Biochemist: A phenylalanine sits among the aliphatic side chains of this site on our target, the S-layer homology domain-containing protein from Agathobaculum butyriciproducens.

The target sequence is: MIGNKAVYAGWKAAGMPDMLNGDDHFAYIVGYSDKTVHPQNGITRVAVATIFFRLLTDKVRDANSTLTNNYSDISRGIWYDHAVSTLSKMGIVKGDSHGRFGPNAPITCAEAMTLIDRVLNRLPESRDDLLNGMIQWSDNTDTSKWYYLVVQEAANSHYDDIKSDHHEKWTKLRDTRDWTQVEK

The starting minibinder, 65 residues long, is: MSRRERRRERRRRRRERLSEVIEMANSLFVLEAEKDPNSPEARRAREYLRRAVERALDELDAHDQ

Co-folded model of the target and the binder:
Amino acid sequence: MIGNKAVYAGWKAAGMPDMLNGDDHFAYIVGYSDKTVHPQNGITRVAVATIFFRLLTDKVRDANSTLTNNYSDISRGIWYDHAVSTLSKMGIVKGDSHGRFGPNAPITCAEAMTLIDRVLNRLPESRDDLLNGMIQWSDNTDTSKWYYLVVQEAANSHYDDIKSDHHEKWTKLRDTRDWTQVEK
Amino acid sequence: MSRRERRRERRRRRRERLSEVIEMANSLFVLEAEKDPNSPEARRAREYLRRAVERALDELDAHDQ
């Protein structure tokens, strides 16, 4: 019953794969206990993997969950074992020719968050799109920093609406998900 | 080297530094939703990712000015 014109109109906007959770705007960065997020620090390969593990839908994460990997440099029980093992089983991360996962810190956390937010279409346009009760990270207080909005988006859990210009507007804050329960 | 050439080189270096994030994202975009990497769905997903990466690179390059 659906004609070619209706199919073209309905499919033009779709592009994000079903395995990514683009609908729940949980913080995918959990800050340190001293209320810092360190946006200018380098980000390790394992930290990026952990972020993508958090961004999987629950269904996909549960279906691929494993603690089995063949990497010689990952100790059993290390906190990132589950995330790296699962992503490796899915083929999303790979080791080097010597069987090592290998850390790598080529970019800052703010740079990685910029790309991730673009991938997820999690894009506030200005401070007016955020909410006053949000977590105030002590090392992300300068609103003139180019990364200010990106870091607040990554590190505050919220509900949103999409505005007509395709930027989001936060509508209500929500509790951050306890990622340790899925990463165990 | 011209200004245009310097901008292209900075963008190339930034893409290289972001390559692991981009590779992980690409795998997520095509792997579970498509068993056929040449399907129309896989091509659309890769195009979505390509555009997201290009917009992010433009944004990051602007902040390095």

How do they meet?

Structural biologist: The binder's first helix covers that phenylalanine, Phe52, while its second runs along target Thr114, Leu115, Arg118 and Val119. All the structures and binding effects we discuss are computed predictions, and none is an experimental finding.

Biochemist: Suppose the binder carries E20W. Does it bind more poorly?

Structural biologist: No, it is predicted to bind far better. In the first helix, Glu20 forms a salt bridge with target Arg45 and touches Asn104. Tryptophan gives up the charge pair but lies against target Thr44, Arg45, Val48, Ala105 and Ile107. Covering this largely nonpolar patch is probably worth more than the salt bridge. This mutant becomes the working design.

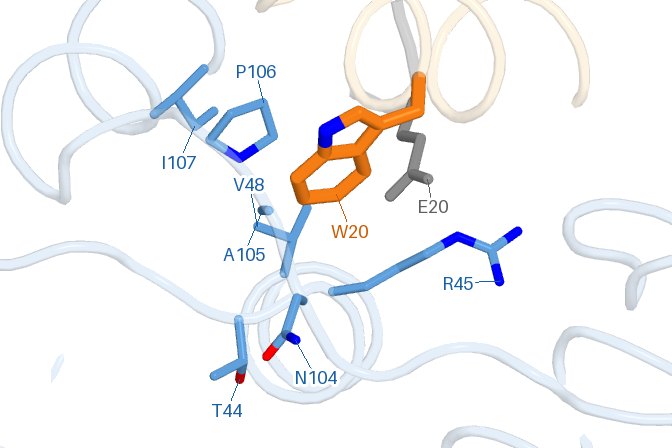
E20W is shown near target Thr44, Arg45, Val48 and Ile107, with the old side chain gray, the new one orange and target residues blue. Each close-up shows one of several predicted models, with close polar atoms joined by dashes; a bond that most other predictions lack is treated as absent in the text.

Biochemist: How does R55Q rank against the working design?

Structural biologist: Far below it in predicted binding. Arg55, in the second helix, rests against target Arg118 despite their like charges. Glutamine would remove that repulsion, yet the mutant has no reliable bound pose, so the contacts cannot explain the loss.

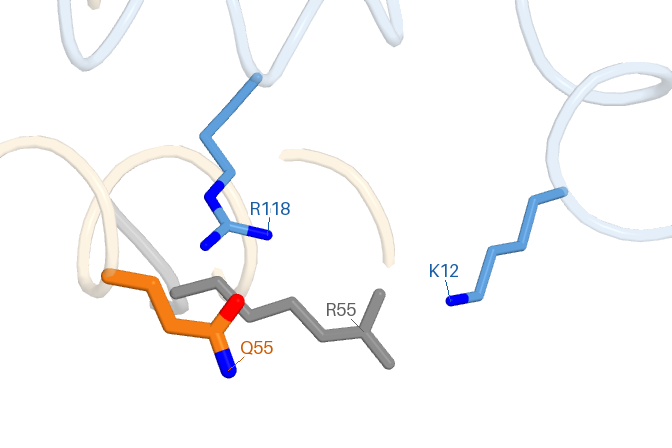
R55Q is laid onto the earlier design's pose, near target Lys12 and Arg118.

Biochemist: Does Y48Q give better affinity?

Structural biologist: No, much poorer predicted affinity. Tyr48, in the second helix, contacts target Gly15, Met16 and Val119 and hydrogen bonds to the Val119 backbone. Glutamine only grazes the target loop from Ala14 to Met16. It apparently cannot bridge that loop and Val119 as tyrosine does.

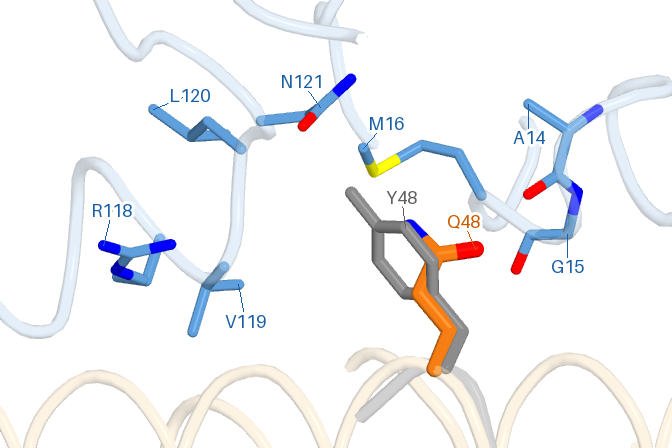
Y48Q is shown with target Ala14, Gly15, Met16 and Val119.

Biochemist: Does binding get worse or better with M24V and Y48M together?

Structural biologist: Far worse, by prediction. In the first helix, the shorter Val24 keeps target Phe52 and Val93 but loses methionine's reach to Val48 and Ala49. Binder Met48 still meets target Gly15 and Met16, without the packing or hydrogen bond at Val119. Either edit could be responsible.

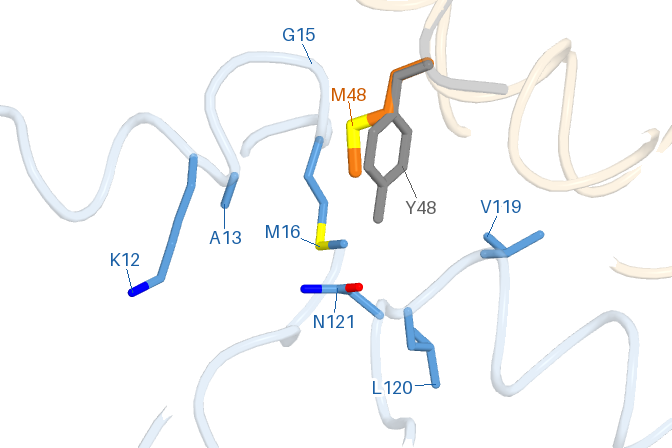
Y48M is shown with target Gly15, Met16 and Val119.

Biochemist: What happens to affinity with L28W and A52W?

Structural biologist: Predicted affinity falls sharply. Leu28, in the first helix, sits among target Met19, Leu20, Phe52 and Ile92, while binder Ala52, in the second, lies against target Arg118 and Val119. The mutant cannot be placed with confidence. Crowding by one or both tryptophans is plausible, but only an inference.

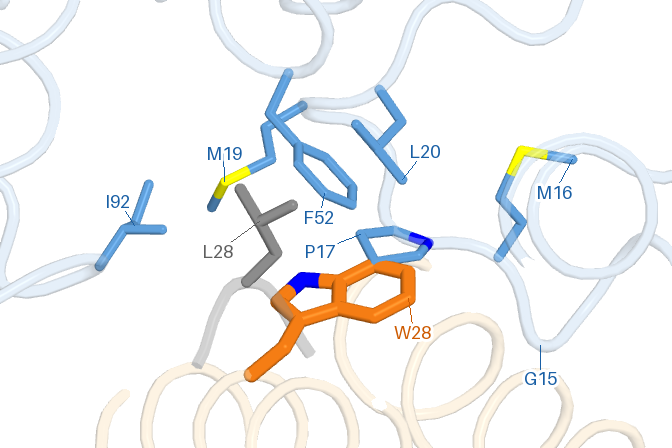
L28W is laid onto the earlier design's pose, among target Met19, Leu20, Phe52 and Ile92.

Biochemist: Suppose S27T and A52G are present. Is this a poorer binder?

Structural biologist: Yes, it is modelled as far poorer. Thr27, in the first helix, touches target Ile92 just as serine does. Binder Gly52 loses target Val119 and scarcely reaches Arg118. Glycine removes a packing methyl group and tends to destabilize helices, making it the likelier cause, though its effect is not isolated.

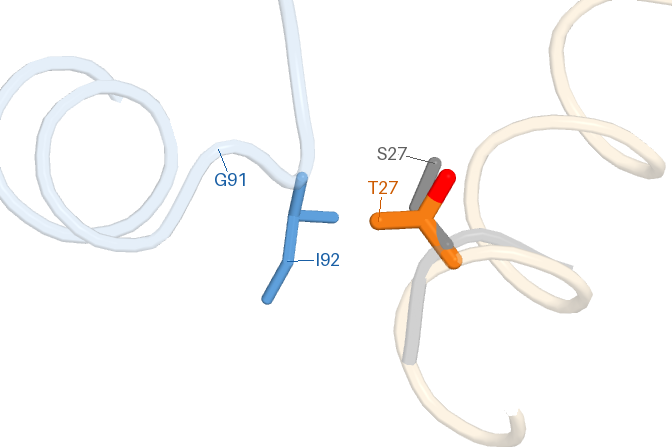
S27T is shown beside target Gly91 and Ile92.

Biochemist: Where does F29Y rank against the working design?

Structural biologist: Far below, in computed binding. Phe29, in the first helix, contacts target Met16, Pro17 and Val119. Tyrosine adds only a hydroxyl, yet no dependable pose emerges. Perhaps these nonpolar surroundings offer that group neither room nor a partner.

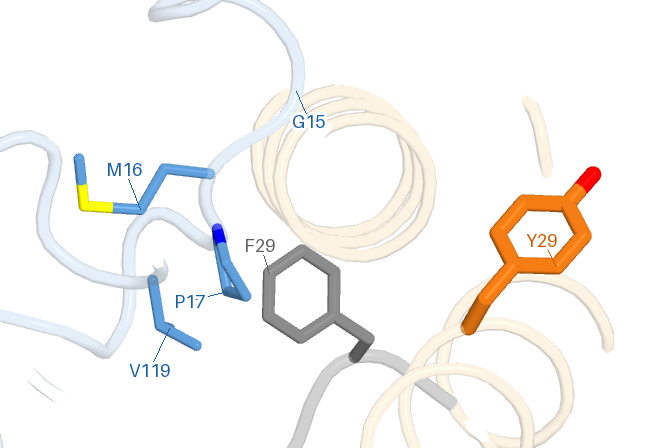
F29Y is laid onto the earlier design's pose, near target Met16, Pro17 and Val119.

Biochemist: Do W20P and L28F improve affinity?

Structural biologist: No, predicted affinity is poorer. Of the target patch under the tryptophan, proline keeps only Ala105, and it may also distort the first helix. Binder Phe28 retains leucine's partners and adds target Pro17 and Leu56. That points toward proline as the problem, without proving it.

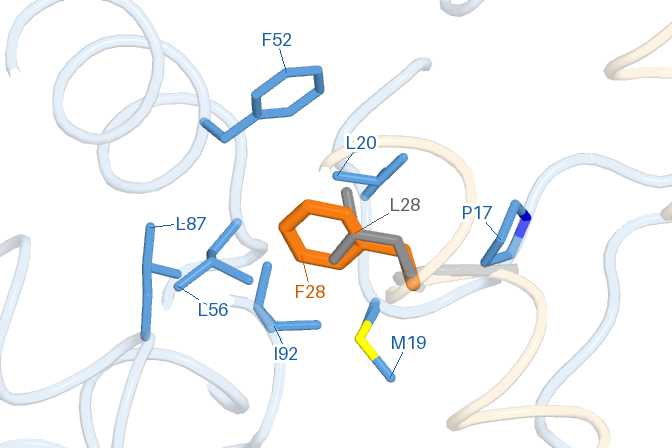
L28F is shown with target Pro17, Met19, Leu20, Phe52, Leu56 and Ile92.

Biochemist: Is binding worse or better when L28F comes with L49I?

Structural biologist: Better, the prediction says. Binder Phe28 meets target Met19, Leu20, Phe52 and Ile92, as leucine does, and may fill the space more fully. In the second helix, residue 49 only brushes target Val119 either way. Neither edit earns the credit alone, and both join E20W in the working design.

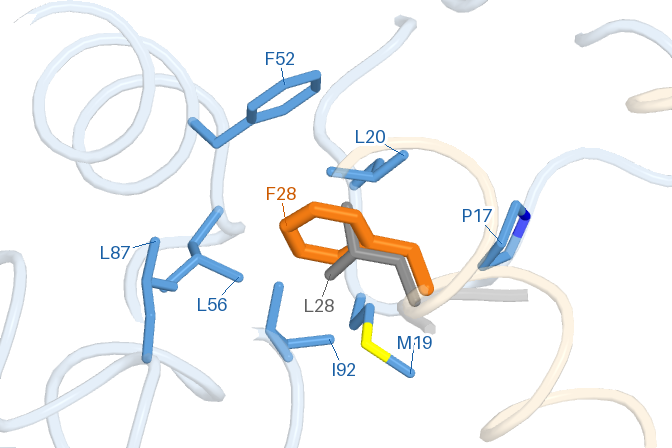
L28F is shown among target Met19, Leu20, Phe52 and Ile92.

Biochemist: What do F29I and L60K do to affinity?

Structural biologist: It drops steeply in the prediction. Binder Ile29 loses target Val119 and hardly reaches Pro17. Leu60, in the second helix, rests on target Glu111, Thr114 and Trp146, whereas lysine keeps only Trp146. The salt bridge from binder Arg14 to target Glu111 also disappears. Lost packing at either position could contribute.

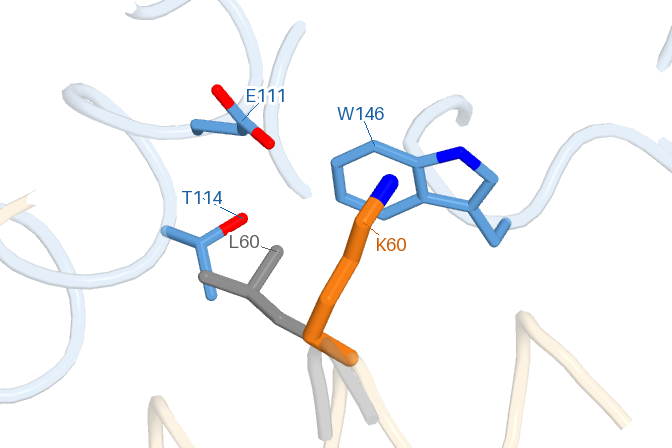
L60K is shown with target Glu111, Thr114 and Trp146.

Biochemist: Suppose the binder has N26E and V30I. Does it bind more poorly?

Structural biologist: No, it is expected to bind better. Neither first-helix position has a lasting target contact, before or after. Binder Phe29 gains a contact with target Leu20, so the effect may be indirect, but the contacts offer no firm explanation. Both edits enter the working design.

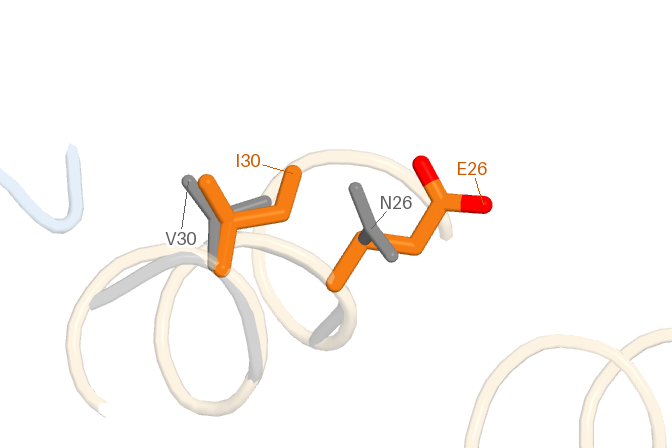
N26E and V30I are shown with no target residue close enough to draw.

Biochemist: How does A52R rank against that working design?

Structural biologist: Far below it in modelled binding. Arginine keeps alanine's contacts with target Arg118 and Val119 and adds hydrogen bonds to the Arg118 backbone and Asn121. Elsewhere, binder Arg17 loses its hydrogen bond to the target Pro106 backbone, and binder Tyr48 loses target Ala13. The long side chain may unsettle the wider fit.

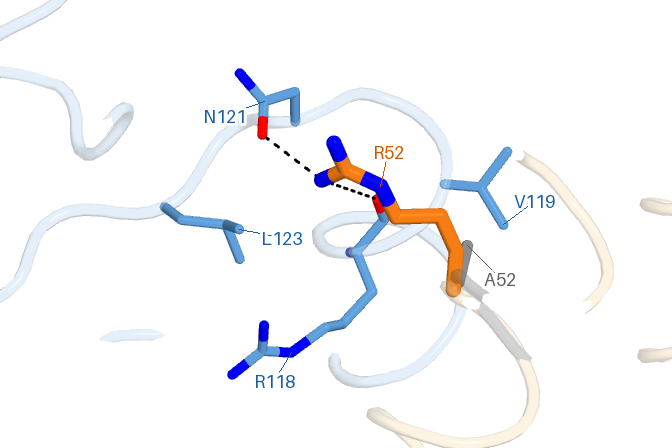
A52R is shown with target Arg118, Val119 and Asn121.

Biochemist: Do A56I and L60Q give better affinity?

Structural biologist: No, far poorer computed affinity. Ala56, in the second helix, nestles against target Thr114, Leu115 and Arg118; isoleucine instead meets Glu111, Thr114 and Trp146. Binder Gln60 trades leucine's packing for a hydrogen bond to target Glu111, which loses its salt bridge with binder Arg14. Added bulk, added polarity or both may be costly.

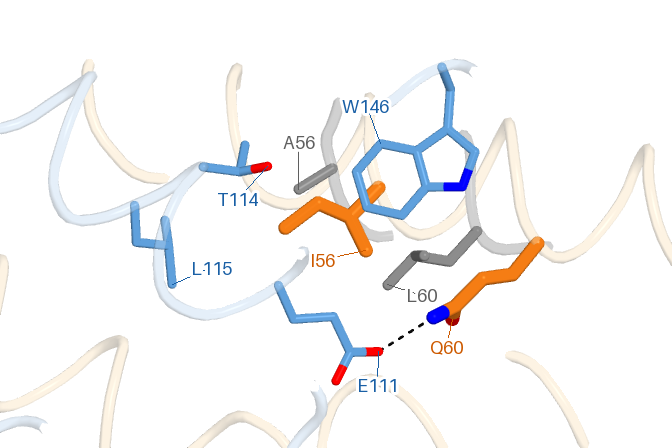
A56I and L60Q are shown near target Glu111, Thr114, Leu115 and Trp146, with the old binder laid onto the new pose.

Biochemist: Does E32Q make binding worse or better?

Structural biologist: Most likely neither, as predicted binding is about the same. This first-helix residue touches target Pro17 either way. Glutamine adds a hydrogen bond to the target Asp18 backbone, perhaps offset by packing lost at binder Phe29 and Tyr48. The working design keeps Glu32.

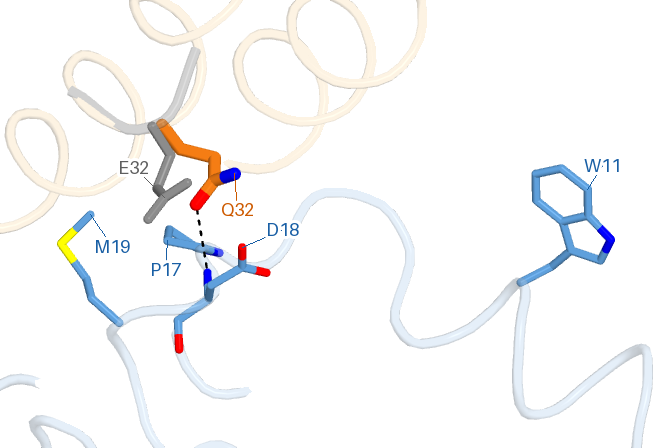
E32Q is shown with target Pro17 and Asp18.

Biochemist: What happens to affinity with M24I and F29L?

Structural biologist: It is predicted to fall a long way. Binder Ile24, like valine earlier, keeps target Phe52 and Val93 but misses Val48 and Ala49. Binder Leu29 makes no stable contact, where phenylalanine reaches target Pro17, Leu20 and Val119. Both edits stay hydrophobic, which suggests that shape and reach matter too.

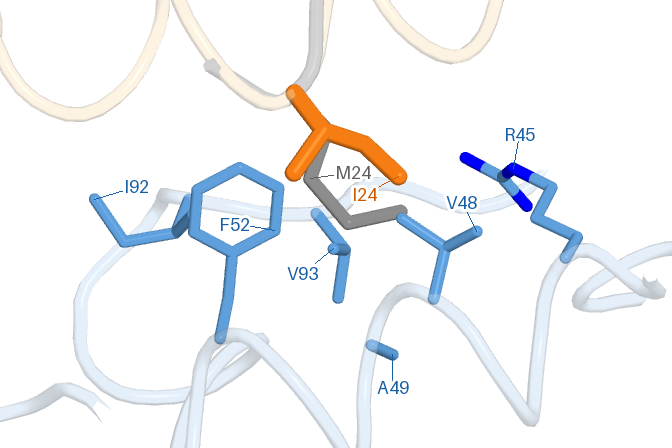
M24I is shown with target Val48, Ala49, Phe52 and Val93.

Biochemist: Suppose W20F and F29M come together. Is the binder poorer?

Structural biologist: Yes, much poorer by prediction. Binder Phe20 keeps target Arg45 and Val48 but exchanges Thr44 and Ile107 for Val93 and Phe101. Binder Met29 loses target Leu20 and Val119 and only skims Pro17. Losing the ring at position 29 may matter, but the edits cannot be separated.

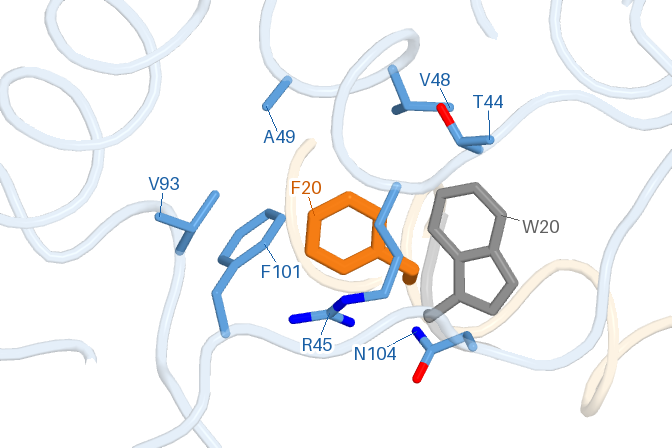
W20F is shown with target Thr44, Arg45, Val48, Val93 and Phe101.

Biochemist: Where does the mutant with R17F and F29L rank?

Structural biologist: Far below the working design in predicted binding. Arg17, in the first helix, hydrogen bonds to the target Pro106 backbone and forms a salt bridge with target Glu111. A phenylalanine side chain can do neither, and F29L again removes a packing ring. With no trustworthy pose, the cause stays uncertain.

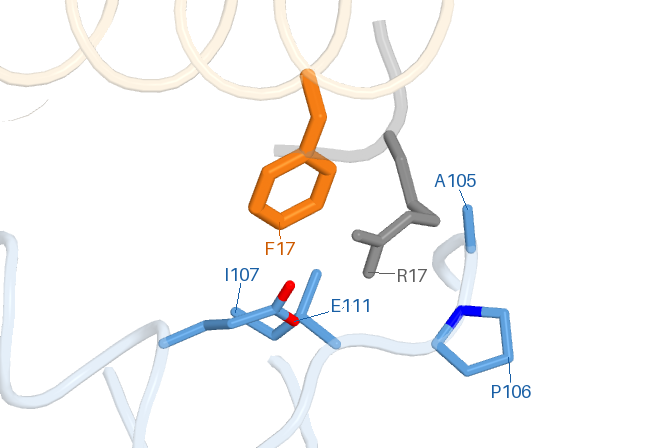
R17F is laid onto the earlier design's pose, near target Pro106 and Glu111.

Biochemist: Which design comes out best overall?

Structural biologist: The one carrying E20W, N26E, L28F, V30I and L49I. Its predicted binding is far better than the starting design's, and its interface is modelled with confidence.

Its sequence is: MSRRERRRERRRRRRERLSWVIEMAESFFILEAEKDPNSPEARRAREYIRRAVERALDELDAHDQ

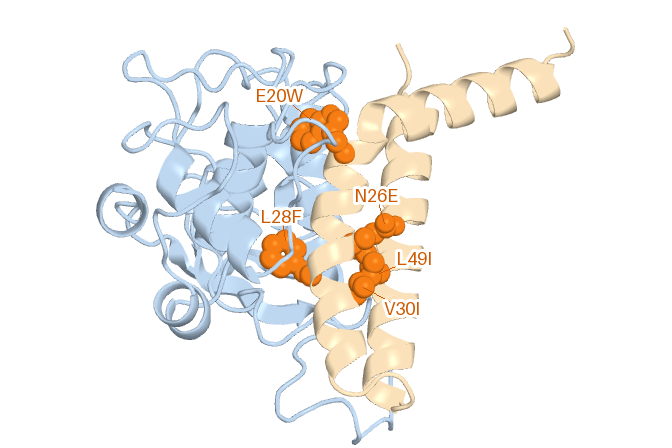
The final complex is shown with the target pale blue, the binder pale orange and side chains that differ from the start as orange spheres.

Biochemist: So what does this target want from a binder?

Structural biologist: The predictions favor a broad nonpolar face on the first helix. Tryptophan at binder position 20, covering target Arg45, Val48 and Ile107, is the clearest single gain. Methionine at 24 and phenylalanine at 28 suit the surface around target Phe52, though that evidence comes from paired edits. Phenylalanine at 29 reaches target Pro17, Leu20 and Val119, and every mutant replacing it fares far worse.

On the second helix, they favor tyrosine at 48 for its packing and backbone hydrogen bond, small alanines at 52 and 56, and leucine at 60 beside target Trp146, with the last two positions judged only in pairs. Binder Arg55 is preferred to glutamine for unclear reasons. Salt bridges accompany this packing, from binder Arg14 and Arg17 to target Glu111 and from binder Glu59 to target Arg118.

The predictions argue against proline or glycine in the contact helices, bulk where those alanines sit, and trading close nonpolar packing for extra hydrogen bonds.